# Mutating an antibody Fv against the C-deglycosylation enzyme beta subunit

Target, the C-deglycosylation enzyme beta subunit from the Terrabacteria group: MFDKYIVVEDSLKRVPGGVQFGVRLPYYRGLGLSMVETMDVTVDGERVPEENLTVTLGDRTVPFARRDDETDTIWNFGEIATVTARLPHELGPGEHQVGVNFGLRISYFPVPMVGQDAKTLKLVD

Starting Fv, numbered sequentially along each chain: VH: QITLKESGPTLVKPTQTLTLTCTFSGFSLSLSGVGVSWIRQPPGKALEWLASIYASGRKKNNPSLKSRLTVTKDTSKNQVVLTMTNMDPVDTATYYCARLWRSDDGISALDVWGQGTLVTVSS VL: DIQMTQSPSSLSTSVGDRVTITCRASQGIYSSLAWYQQKPGKAPKLLIYAASNLQSGVASRFSGSGSGTDFTFTISSLQPEDVATYFCQQSTNGIFTFGQGTKLEIK

Here is the predicted structure of the unmutated complex.
Amino acid sequence: MFDKYIVVEDSLKRVPGGVQFGVRLPYYRGLGLSMVETMDVTVDGERVPEENLTVTLGDRTVPFARRDDETDTIWNFGEIATVTARLPHELGPGEHQVGVNFGLRISYFPVPMVGQDAKTLKLVD
Amino acid sequence: QITLKESGPTLVKPTQTLTLTCTFSGFSLSLSGVGVSWIRQPPGKALEWLASIYASGRKKNNPSLKSRLTVTKDTSKNQVVLTMTNMDPVDTATYYCARLWRSDDGISALDVWGQGTLVTVSS
Amino acid sequence: DIQMTQSPSSLSTSVGDRVTITCRASQGIYSSLAWYQQKPGKAPKLLIYAASNLQSGVASRFSGSGSGTDFTFTISSLQPEDVATYFCQQSTNGIFTFGQGTKLEIK
């Protein structure tokens, strides 16, 4: 079980309109980005809709809601994706709770493989 | 130039399964970024979204109805099929299919609608 | 489930008047909101997407604004052909809910 490695420690940063942080898949193989059924992100207990998430893998930045358009984008084992979350309000500096719940479509699995993690991350100005 | 048309029975009996076909032209579900949604409207009442299917084959169902709904596509025929089980008189409505389109940011809208088909559920 | 509350439920006004219709979401939906026009016996027509973007081919007298939970749809100068019912619709996470509609009539 790789759940405790999903949210990357010490990765929370302020960006225009929101925050970004590092995320790993809880899976030991590469997976096409389009095979991520869900990536439910919460910040301080508030869910960020998929339309307000972007994922950066290598040199590709993809709106998560459009992941089906990305047939060639692979999220490799151990690769840290940068997830950018657009937020309705600016976060203050200090500690914030960041949560991620995955549902992954895996070949030969009848249902999505689930994984979840939440960590307290420090936002430094 | 983009059109969608609903076809299927206009009268079903309670407990029967409704099958509706959406036939469309002017776009293809082989291209990314689009889908087809099903929406219904009881006479004089609000619109209710039922289900969506995307070009990728990804599906979304209304959570309050998801056990009753199946949506499938046939990309080569430009068709999407809705199946709704265990029909009841409260399901009497006009049923629409519409093209689901997403903005560059991934925000969805229903930009072209079919004319709708009235389905009456009665004994 | 995200509930959409439209106000007013009906409105009667004069040609040339400014019309304002509001929608309130039960929780934040950022800008994931569309506005539709539906004339009697017809399918809805998309007017505004992503809260404020005018759909291609739609008259410039129509506009939308807002984000979060509070959204406004405006007709800057009502025309006779604008008699219709107007609906808002949220699309967060690909789960759609519609407002109950606002019937617009001309005095």
């Amino acid at each position: 079980m790789f759940d405790k490695y999903i949210v990357v420690e010490d990765s929370l940063k302020r960006v225009p309109g929101g925050v970004q942080f590092g995320v790993r898949l809880p899976y030991y193989r590469g997976l096409g980005l389009s095979m991520v059924e869900t990536m439910d992100v919460t910040v301080d207990g508030e869910r960020v809709p998929e339309e307000n998430l972007t994922v950066t893998l290598g040199d590709r930045t993809v709106p998560f809601a459009r992941r089906d358009d990305e047939t060639d984008t692979i999220w490799n084992f151990g690769e840290i994706a940068t997830v950018t979350a657009r937020l309705p309000h600016e976060l203050g500096p200090g500690e914030h709770q960041v949560g991620v719940n995955f549902g992954l479509r895996i070949s030969y699995f009848p249902v999505p493989m689930v994984g979840q993690d939440a960590k307290t991350l420090k936002l430094v100005d | 130039q983009i059109t969608l048309k609903e076809s299927g029975p206009t009268l079903v009996k309670p407990t029967q399964t409704l099958t509706l076909t959406c036939t469309f032209s002017g776009f293809s579900l082989s291209l990314s970024g689009v889908g087809v949604s099903w929406i219904r409207q009881p006479p004089g009442k609000a619109l209710e979204w039922l289900a969506s299917i995307y070009a990728s084959g990804r599906k979304k169902n209304n959570p309050s109805l998801k056990s009753r709904l199946t949506v499938t596509k046939d990309t080569s025929k430009n068709q999407v099929v809705l199946t709704m089980t265990n029909m009841d008189p409260v399901d009497t409505a006009t049923y629409y299919c519409a093209r689901l389109w997403r903005s560059d940011d991934g925000i969805s809208a229903l930009d072209v609608w079919g004319q709708g088909t009235l389905v009456t559920v009665s004994s | 489930d995200i509930q959409m509350t439209q106000s007013p439920s009906s409105l009667s006004t004069s040609v040339g008047d400014r019309v304002t219709i509001t929608c309130r979401a039960s929780q934040g939906i950022y800008s994931s909101l569309a506005w539709y026009q539906q004339k009697p016996g017809k399918a809805p027509k998309l007017l505004i997407y992503a809260a404020s973007n005018l759909q291609s081919g739609v008259a410039s007298r129509f506009s939308g604004s807002g984000s979060g939970t509070d959204f406004t749809f405006t007709i800057s100068s009502l025309q006779p052909e604008d008699v219709a019912t107007y609906f808002c619709q949220q699309s967060t996470n690909g789960i759609f809910t519609f407002g109950q509609g606002t019937k617009l009539e001309i005095k």

All structures and binding effects here are computational predictions, not measurements.

## Round 1: heavy-chain G106T

Should heavy-chain G106T be considered a gain-of-binding variant?

Prediction: No, it loses a great deal of binding, and the starting design remains the incumbent.

In CDR-H3, G106 grazes target E51, A65 and R66. With threonine, the antibody cannot be placed reliably. Glycine may suit this spot because it needs little room and allows unusual backbone angles.

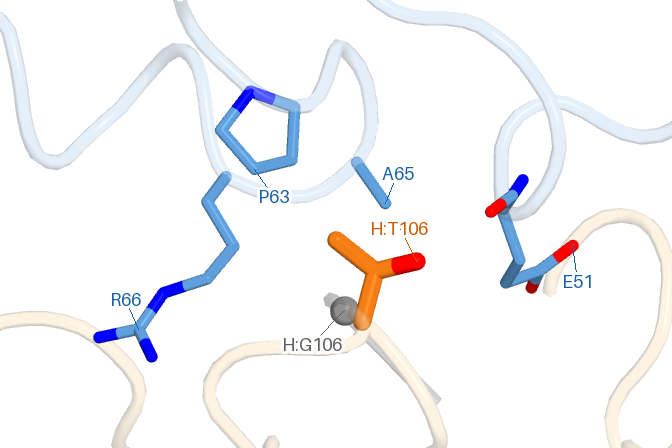
Heavy-chain G106T is overlaid on the earlier pose, with the old residue gray, the new orange, and target E51, P63, A65 and R66 blue. The close-ups each come from a single predicted structure, whose polar contacts are dashed; the text counts only contacts that most of the models share.

## Round 2: heavy-chain L31T

Does the heavy-chain L31T variant bind less or more avidly than the incumbent?

Prediction: Less avidly, so leucine stays.

L31, in CDR-H1, makes no consistent contact with the target, and the variant's placement is uncertain. The contacts do not explain this loss.

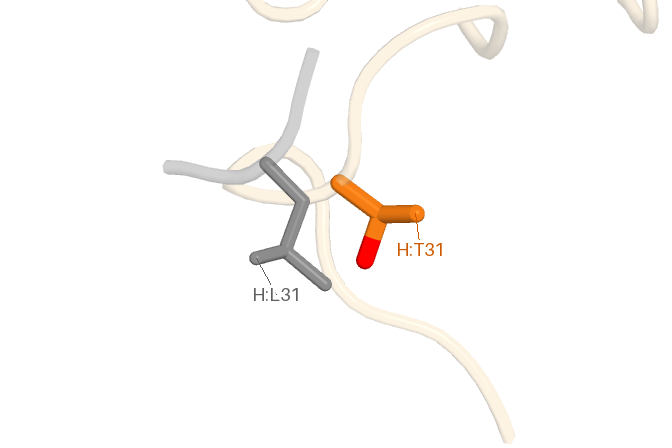
Heavy-chain L31T is shown with no target residue near enough to draw.

## Round 3: heavy-chain A55R and R102I

If heavy-chain A55R and R102I were adopted, would they be worth keeping?

Prediction: Yes, binding improves greatly, and both enter the incumbent.

In CDR-H2, A55 has no regular partner, whereas arginine packs against target D69 and forms a salt bridge with it. In CDR-H3, R102 hydrogen-bonds to the backbone of target A65. Isoleucine instead rests against target A65 and R66, bonding to R66 through its own backbone.

Nearby, heavy-chain Y54 gains packing with target D68, and heavy-chain S56 gains hydrogen bonds to target R105. Heavy-chain R58 loses its bonds to target S34 and E37 but escapes the like charge of R105. Positive charge plausibly fits better beside target D69 than near R66, though neither mutation can be credited alone.

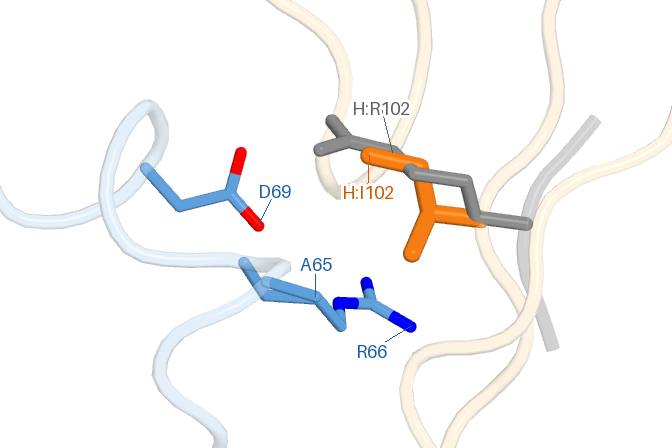
Heavy-chain R102I is shown with target A65, R66 and D69.

## Round 4: heavy-chain G106R and light-chain T92H

Do heavy-chain G106R and light-chain T92H weaken binding?

Prediction: Yes, severely, and neither is kept.

Where glycine only brushes the surface, arginine presses against target E51 and P63 and approaches the positive R86. Heavy-chain D104 also loses its salt bridge to target R66. In CDR-L3, position 92 packs against target P49 either way. Crowding and repulsion from the arginine seem likely, but histidine may contribute.

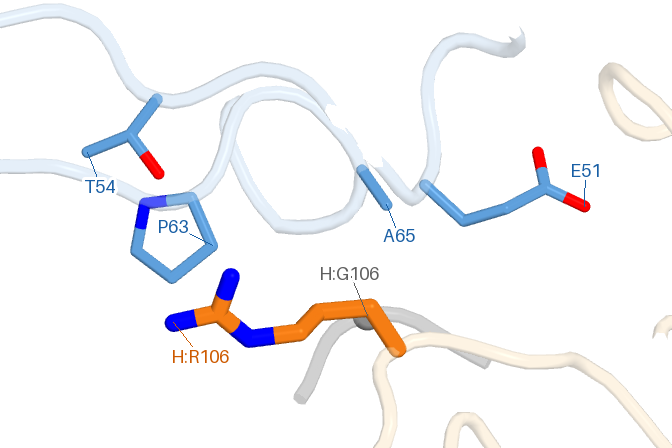
Heavy-chain G106R is shown with target E51, T54, P63 and A65.

## Round 5: heavy-chain G57E and light-chain N93R

Should heavy-chain G57E with light-chain N93R be considered a gain-of-binding variant?

Prediction: No, it loses binding heavily, and the incumbent stands.

The backbone of G57, in CDR-H2, hydrogen-bonds to target R105. N93, in CDR-L3, lies against target R47 and P49 and hydrogen-bonds with E50 and E51. The variant has no dependable pose, so a distorted CDR-H2 or repulsion from target R47 remains conjecture.

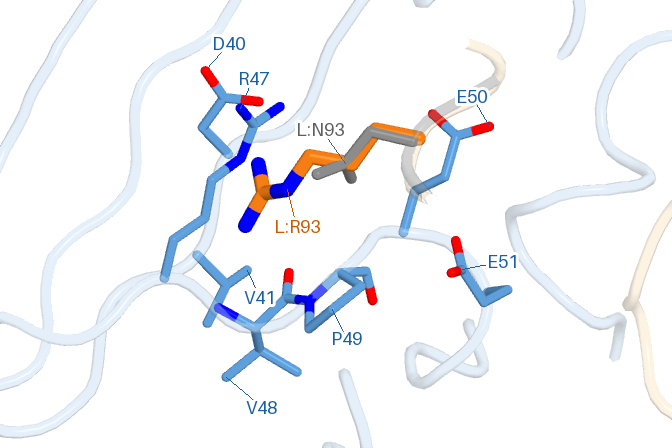
Light-chain N93R is overlaid on the earlier pose near target R47, P49, E50 and E51.

## Round 6: heavy-chain G33S and light-chain N93R

With heavy-chain G33S and light-chain N93R, does the antibody bind less or more avidly?

Prediction: Far less avidly, so both are set aside.

G33, in CDR-H1, bonds through its backbone to target D69. Again, no trustworthy complex emerges. Two losing pairs share light-chain N93R, which casts suspicion on it without isolating its effect.

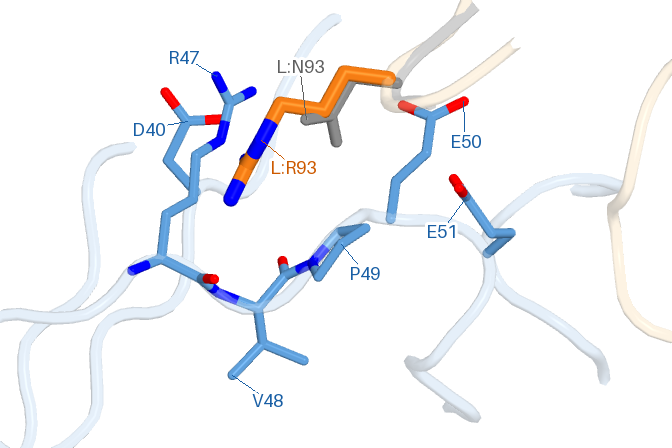
Light-chain N93R is laid onto the earlier pose beside target D40, R47, P49 and E51.

## Round 7: heavy-chain G57W

Would heavy-chain G57W be worth keeping for binding purposes?

Prediction: No, binding declines steeply, and glycine stays.

The backbone hydrogen bond to target R105 disappears, and tryptophan merely skims that residue. The bond may depend on a loop shape that glycine adopts more easily.

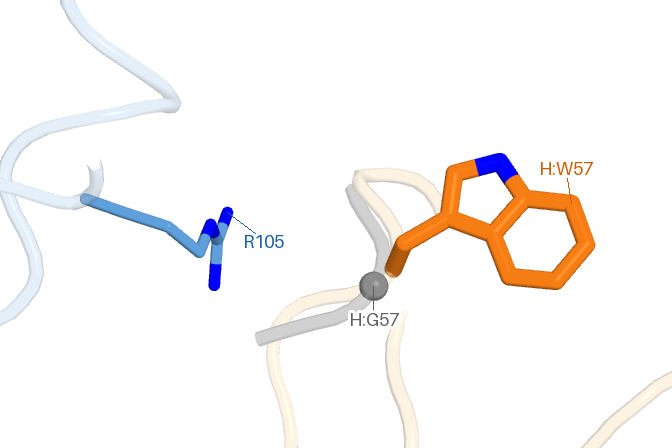
Heavy-chain G57W is shown with target R105.

## Round 8: light-chain Y30H

Does light-chain Y30H weaken binding?

Prediction: Yes, by a wide margin, so tyrosine is retained.

Y30, in CDR-L1, nestles against target P49, N52, L87 and P88 and hydrogen-bonds to the backbone of R86. Histidine leaves the binding mode unresolved. Its smaller, more polar ring probably covers this largely nonpolar patch less well, and it lacks tyrosine's hydroxyl.

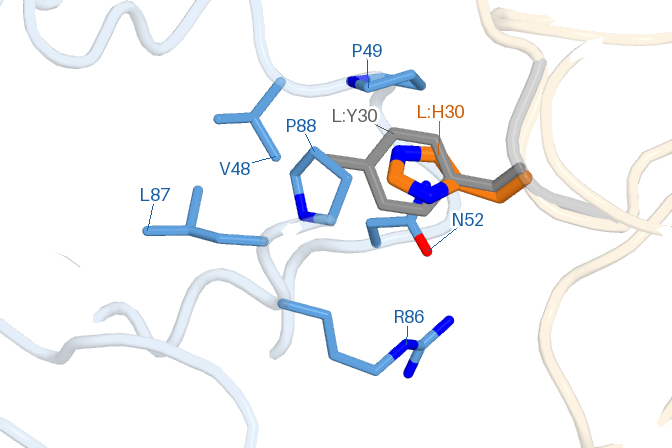
Light-chain Y30H is overlaid on the earlier pose among target P49, N52, R86, L87 and P88.

## Round 9: heavy-chain Y54R and S56K

Do heavy-chain Y54R and S56K make a gain-of-binding variant?

Prediction: No, binding falls sharply, and the incumbent holds.

Both original residues pack against target D68, and the serine hydrogen-bonds to target D68 and R105. The variant cannot be positioned with confidence. Positive side chains might seem suited to an aspartate, but these may be too long or be repelled by target R67 and R105.

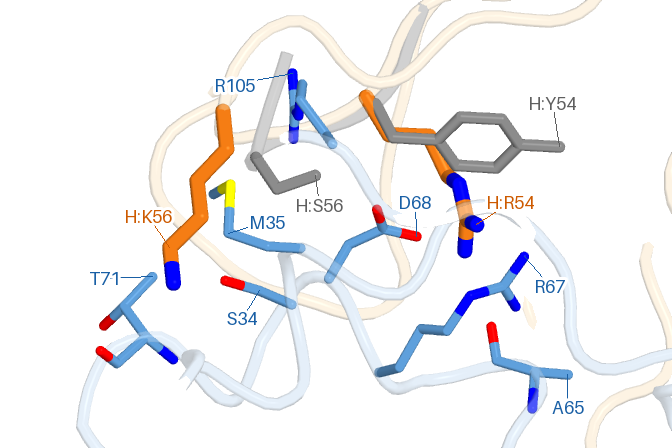
Heavy-chain Y54R and S56K are overlaid on the earlier pose near target S34, R67, D68 and R105.

## Round 10: heavy-chain G33K

Does the heavy-chain G33K variant bind less or more avidly than the incumbent?

Prediction: More avidly, and it becomes the incumbent.

Lysine preserves the backbone bond to target D69 and adds packing against R66. That added surface may outweigh two costs: neighbouring positive charges, and the loss of the backbone bond from heavy-chain I102 to target R66.

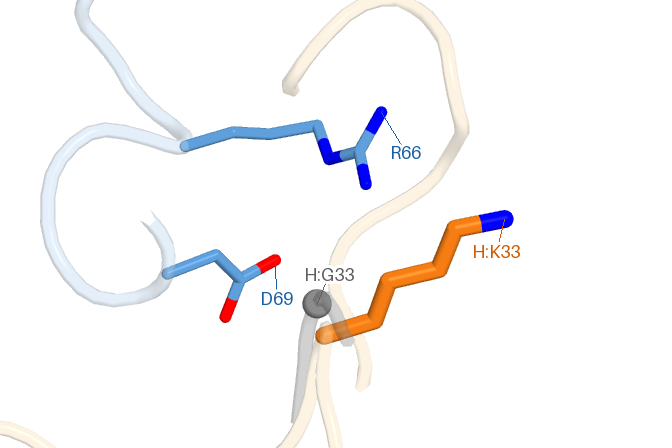
Heavy-chain G33K is shown with target R66 and D69.

## Round 11: heavy-chain R55P

If heavy-chain R55P were adopted, would it be worth keeping?

Prediction: No, binding declines drastically, so arginine stays.

The arginine lies along target D68 and D69 and forms a salt bridge with D69. Proline yields no reliable pose. It cannot supply that charge or reach, and its ring may also strain CDR-H2.

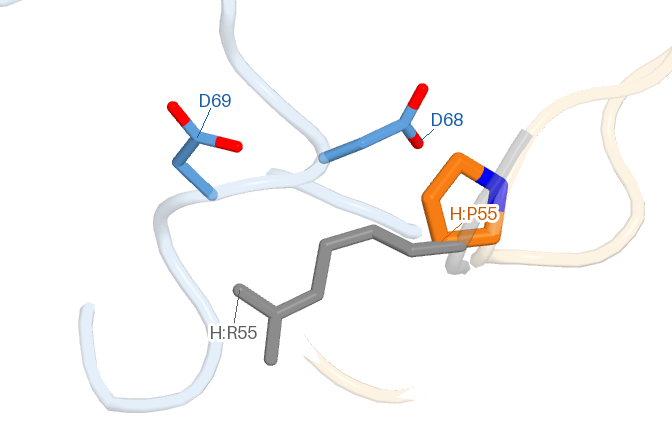
Heavy-chain R55P is shown with target D68 and D69.

## Round 12: heavy-chain L31T and K33S

Do heavy-chain L31T and K33S weaken binding?

Prediction: No, they strengthen it, and both are carried forward.

Serine replaces lysine's packing and charge conflict with hydrogen bonds to target R66 and D69, keeping the backbone bond to D69. Heavy-chain I102 and S103 gain backbone bonds to target R66. Meanwhile, threonine gives up leucine's glancing contact with target D69.

Serine is the likelier contributor, since L31T alone does worse in round 2, but it is not isolated here. Both mutations appear in earlier losing variants, a reminder to judge them in context.

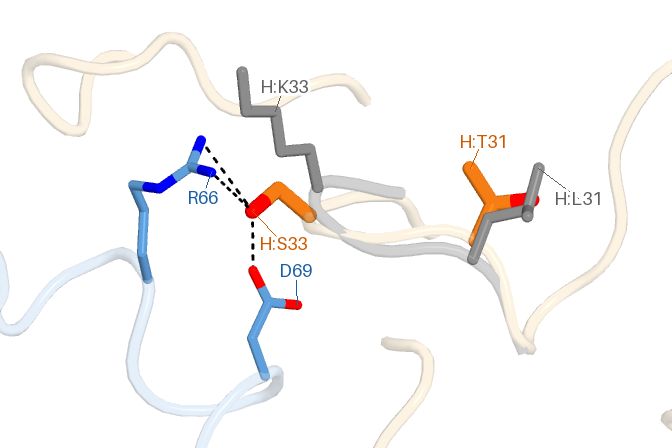
Heavy-chain L31T and K33S are shown with target R66 and D69.

## Round 13: heavy-chain S56N and G106Y

Should heavy-chain S56N with G106Y count as a gain-of-binding variant?

Prediction: No, the loss of binding is large, and both are dropped.

Asparagine meets target S34 and keeps the backbone bond to R105, but forfeits serine's side-chain bonds to target D68 and R105. Tyrosine settles against target P63 and R66, while light-chain Y30 loses packing with target R86. The new packing apparently cannot make up for what is disturbed.

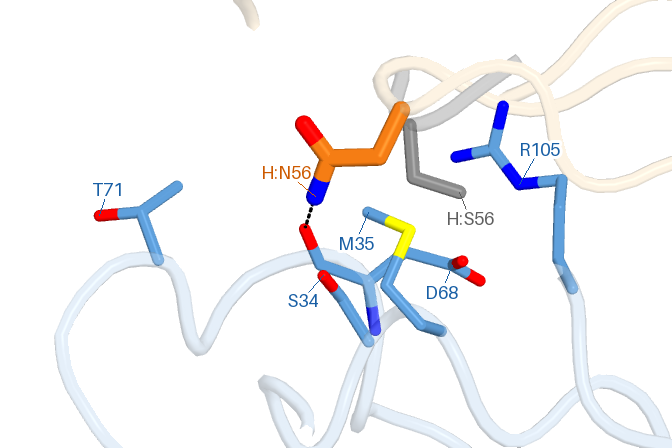
Heavy-chain S56N is shown with target S34, M35, D68 and R105.

## Round 14: heavy-chain R55A and light-chain N93L

With heavy-chain R55A and light-chain N93L, is binding less or more avid?

Prediction: Much less avid, leaving the incumbent unchanged.

Alanine gives up arginine's contacts with target D68 and D69, including the salt bridge. Leucine retains asparagine's packing but loses its bond to the backbone of target E50. Neighbours shift too: heavy-chain Y54 leaves target D68, while light-chain S32 gains a bond to target E51. Either mutation's lost polar contacts could explain the decline.

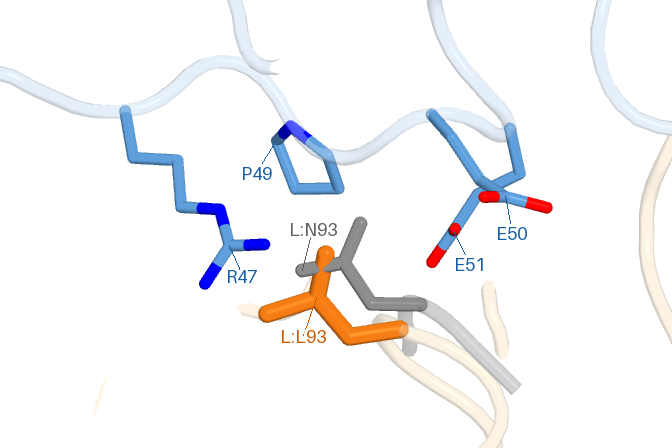
Light-chain N93L is shown with target R47, P49, E50 and E51.

## Round 15: heavy-chain S33N and S56N

Would heavy-chain S33N and S56N be worth adopting?

Prediction: No, binding declines, and both serines stay.

Heavy-chain N33 still bonds to target R66 but loses the side-chain bond to D69. Heavy-chain N56 trades the bond to target D68 for one to the backbone of S34. Despite new contacts with target E51 elsewhere, the shorter serines seem better matched to the two aspartates.

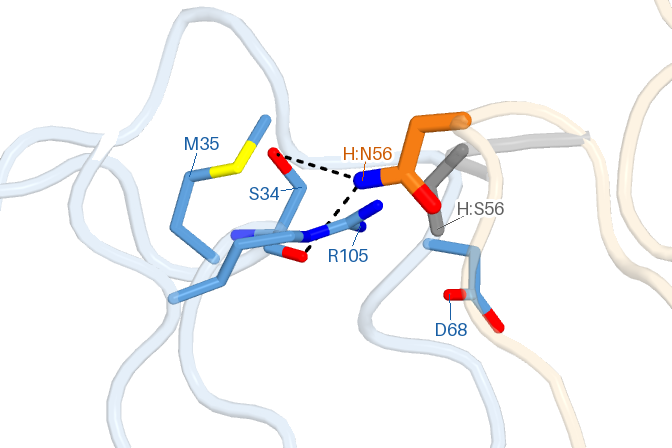
Heavy-chain S56N appears beside target S34, M35, D68 and R105.

## Round 16: heavy-chain S33R and S56Y

Do heavy-chain S33R and S56Y weaken binding?

Prediction: Yes, greatly, and neither is adopted.

The antibody sits differently on the target. Arginine abandons target R66 and D69 to lie against the like-charged R105, while tyrosine leaves target R105 and covers R66, D68 and D69. The original arrangement probably cannot accommodate both bulky side chains.

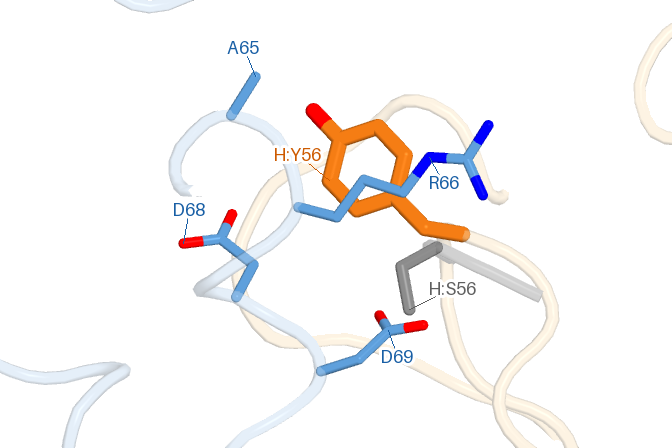
Heavy-chain S56Y is shown near target A65, R66, D68 and D69, with the old binder laid onto the new pose.

## What this target wants from a binder

The best design comes from round 12. It carries heavy-chain L31T, G33S, A55R and R102I, has a confidently modelled interface, and is predicted to bind far better than the start.

Final sequence: VH: QITLKESGPTLVKPTQTLTLTCTFSGFSLSTSSVGVSWIRQPPGKALEWLASIYRSGRKKNNPSLKSRLTVTKDTSKNQVVLTMTNMDPVDTATYYCARLWISDDGISALDVWGQGTLVTVSS VL: DIQMTQSPSSLSTSVGDRVTITCRASQGIYSSLAWYQQKPGKAPKLLIYAASNLQSGVASRFSGSGSGTDFTFTISSLQPEDVATYFCQQSTNGIFTFGQGTKLEIK

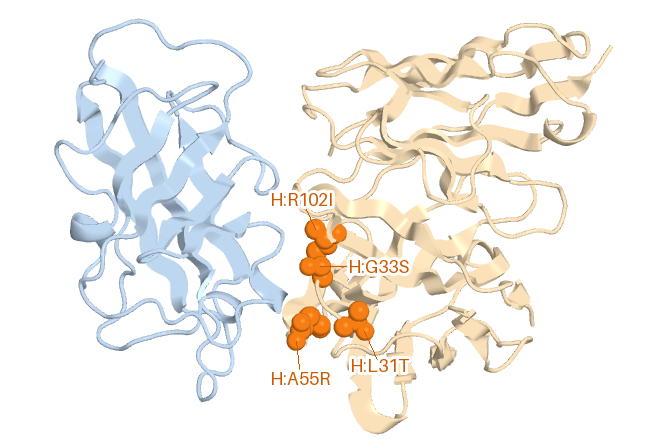
The final complex shows the target in pale blue, the binder in pale orange, and side chains that differ from the start as orange spheres.

Around target R66, D68, D69 and R105, the predictions favor small hydrogen-bonding serines at heavy-chain 33 and 56, with packing from heavy-chain Y54 and I102. They also favor matched charges: heavy-chain R55, R58 and D104 pair with target D69, D68 and R66, respectively.

Around target P49, they favor the large aromatic ring of light-chain Y30, supported by light-chain T92 and the neutral, polar N93, although those two are never varied alone.

They disfavor replacing the glycines at heavy-chain 57 and 106, removing heavy-chain R55, or shrinking light-chain Y30. Every variant that enlarges heavy-chain S56 also fares worse, though always alongside a second mutation.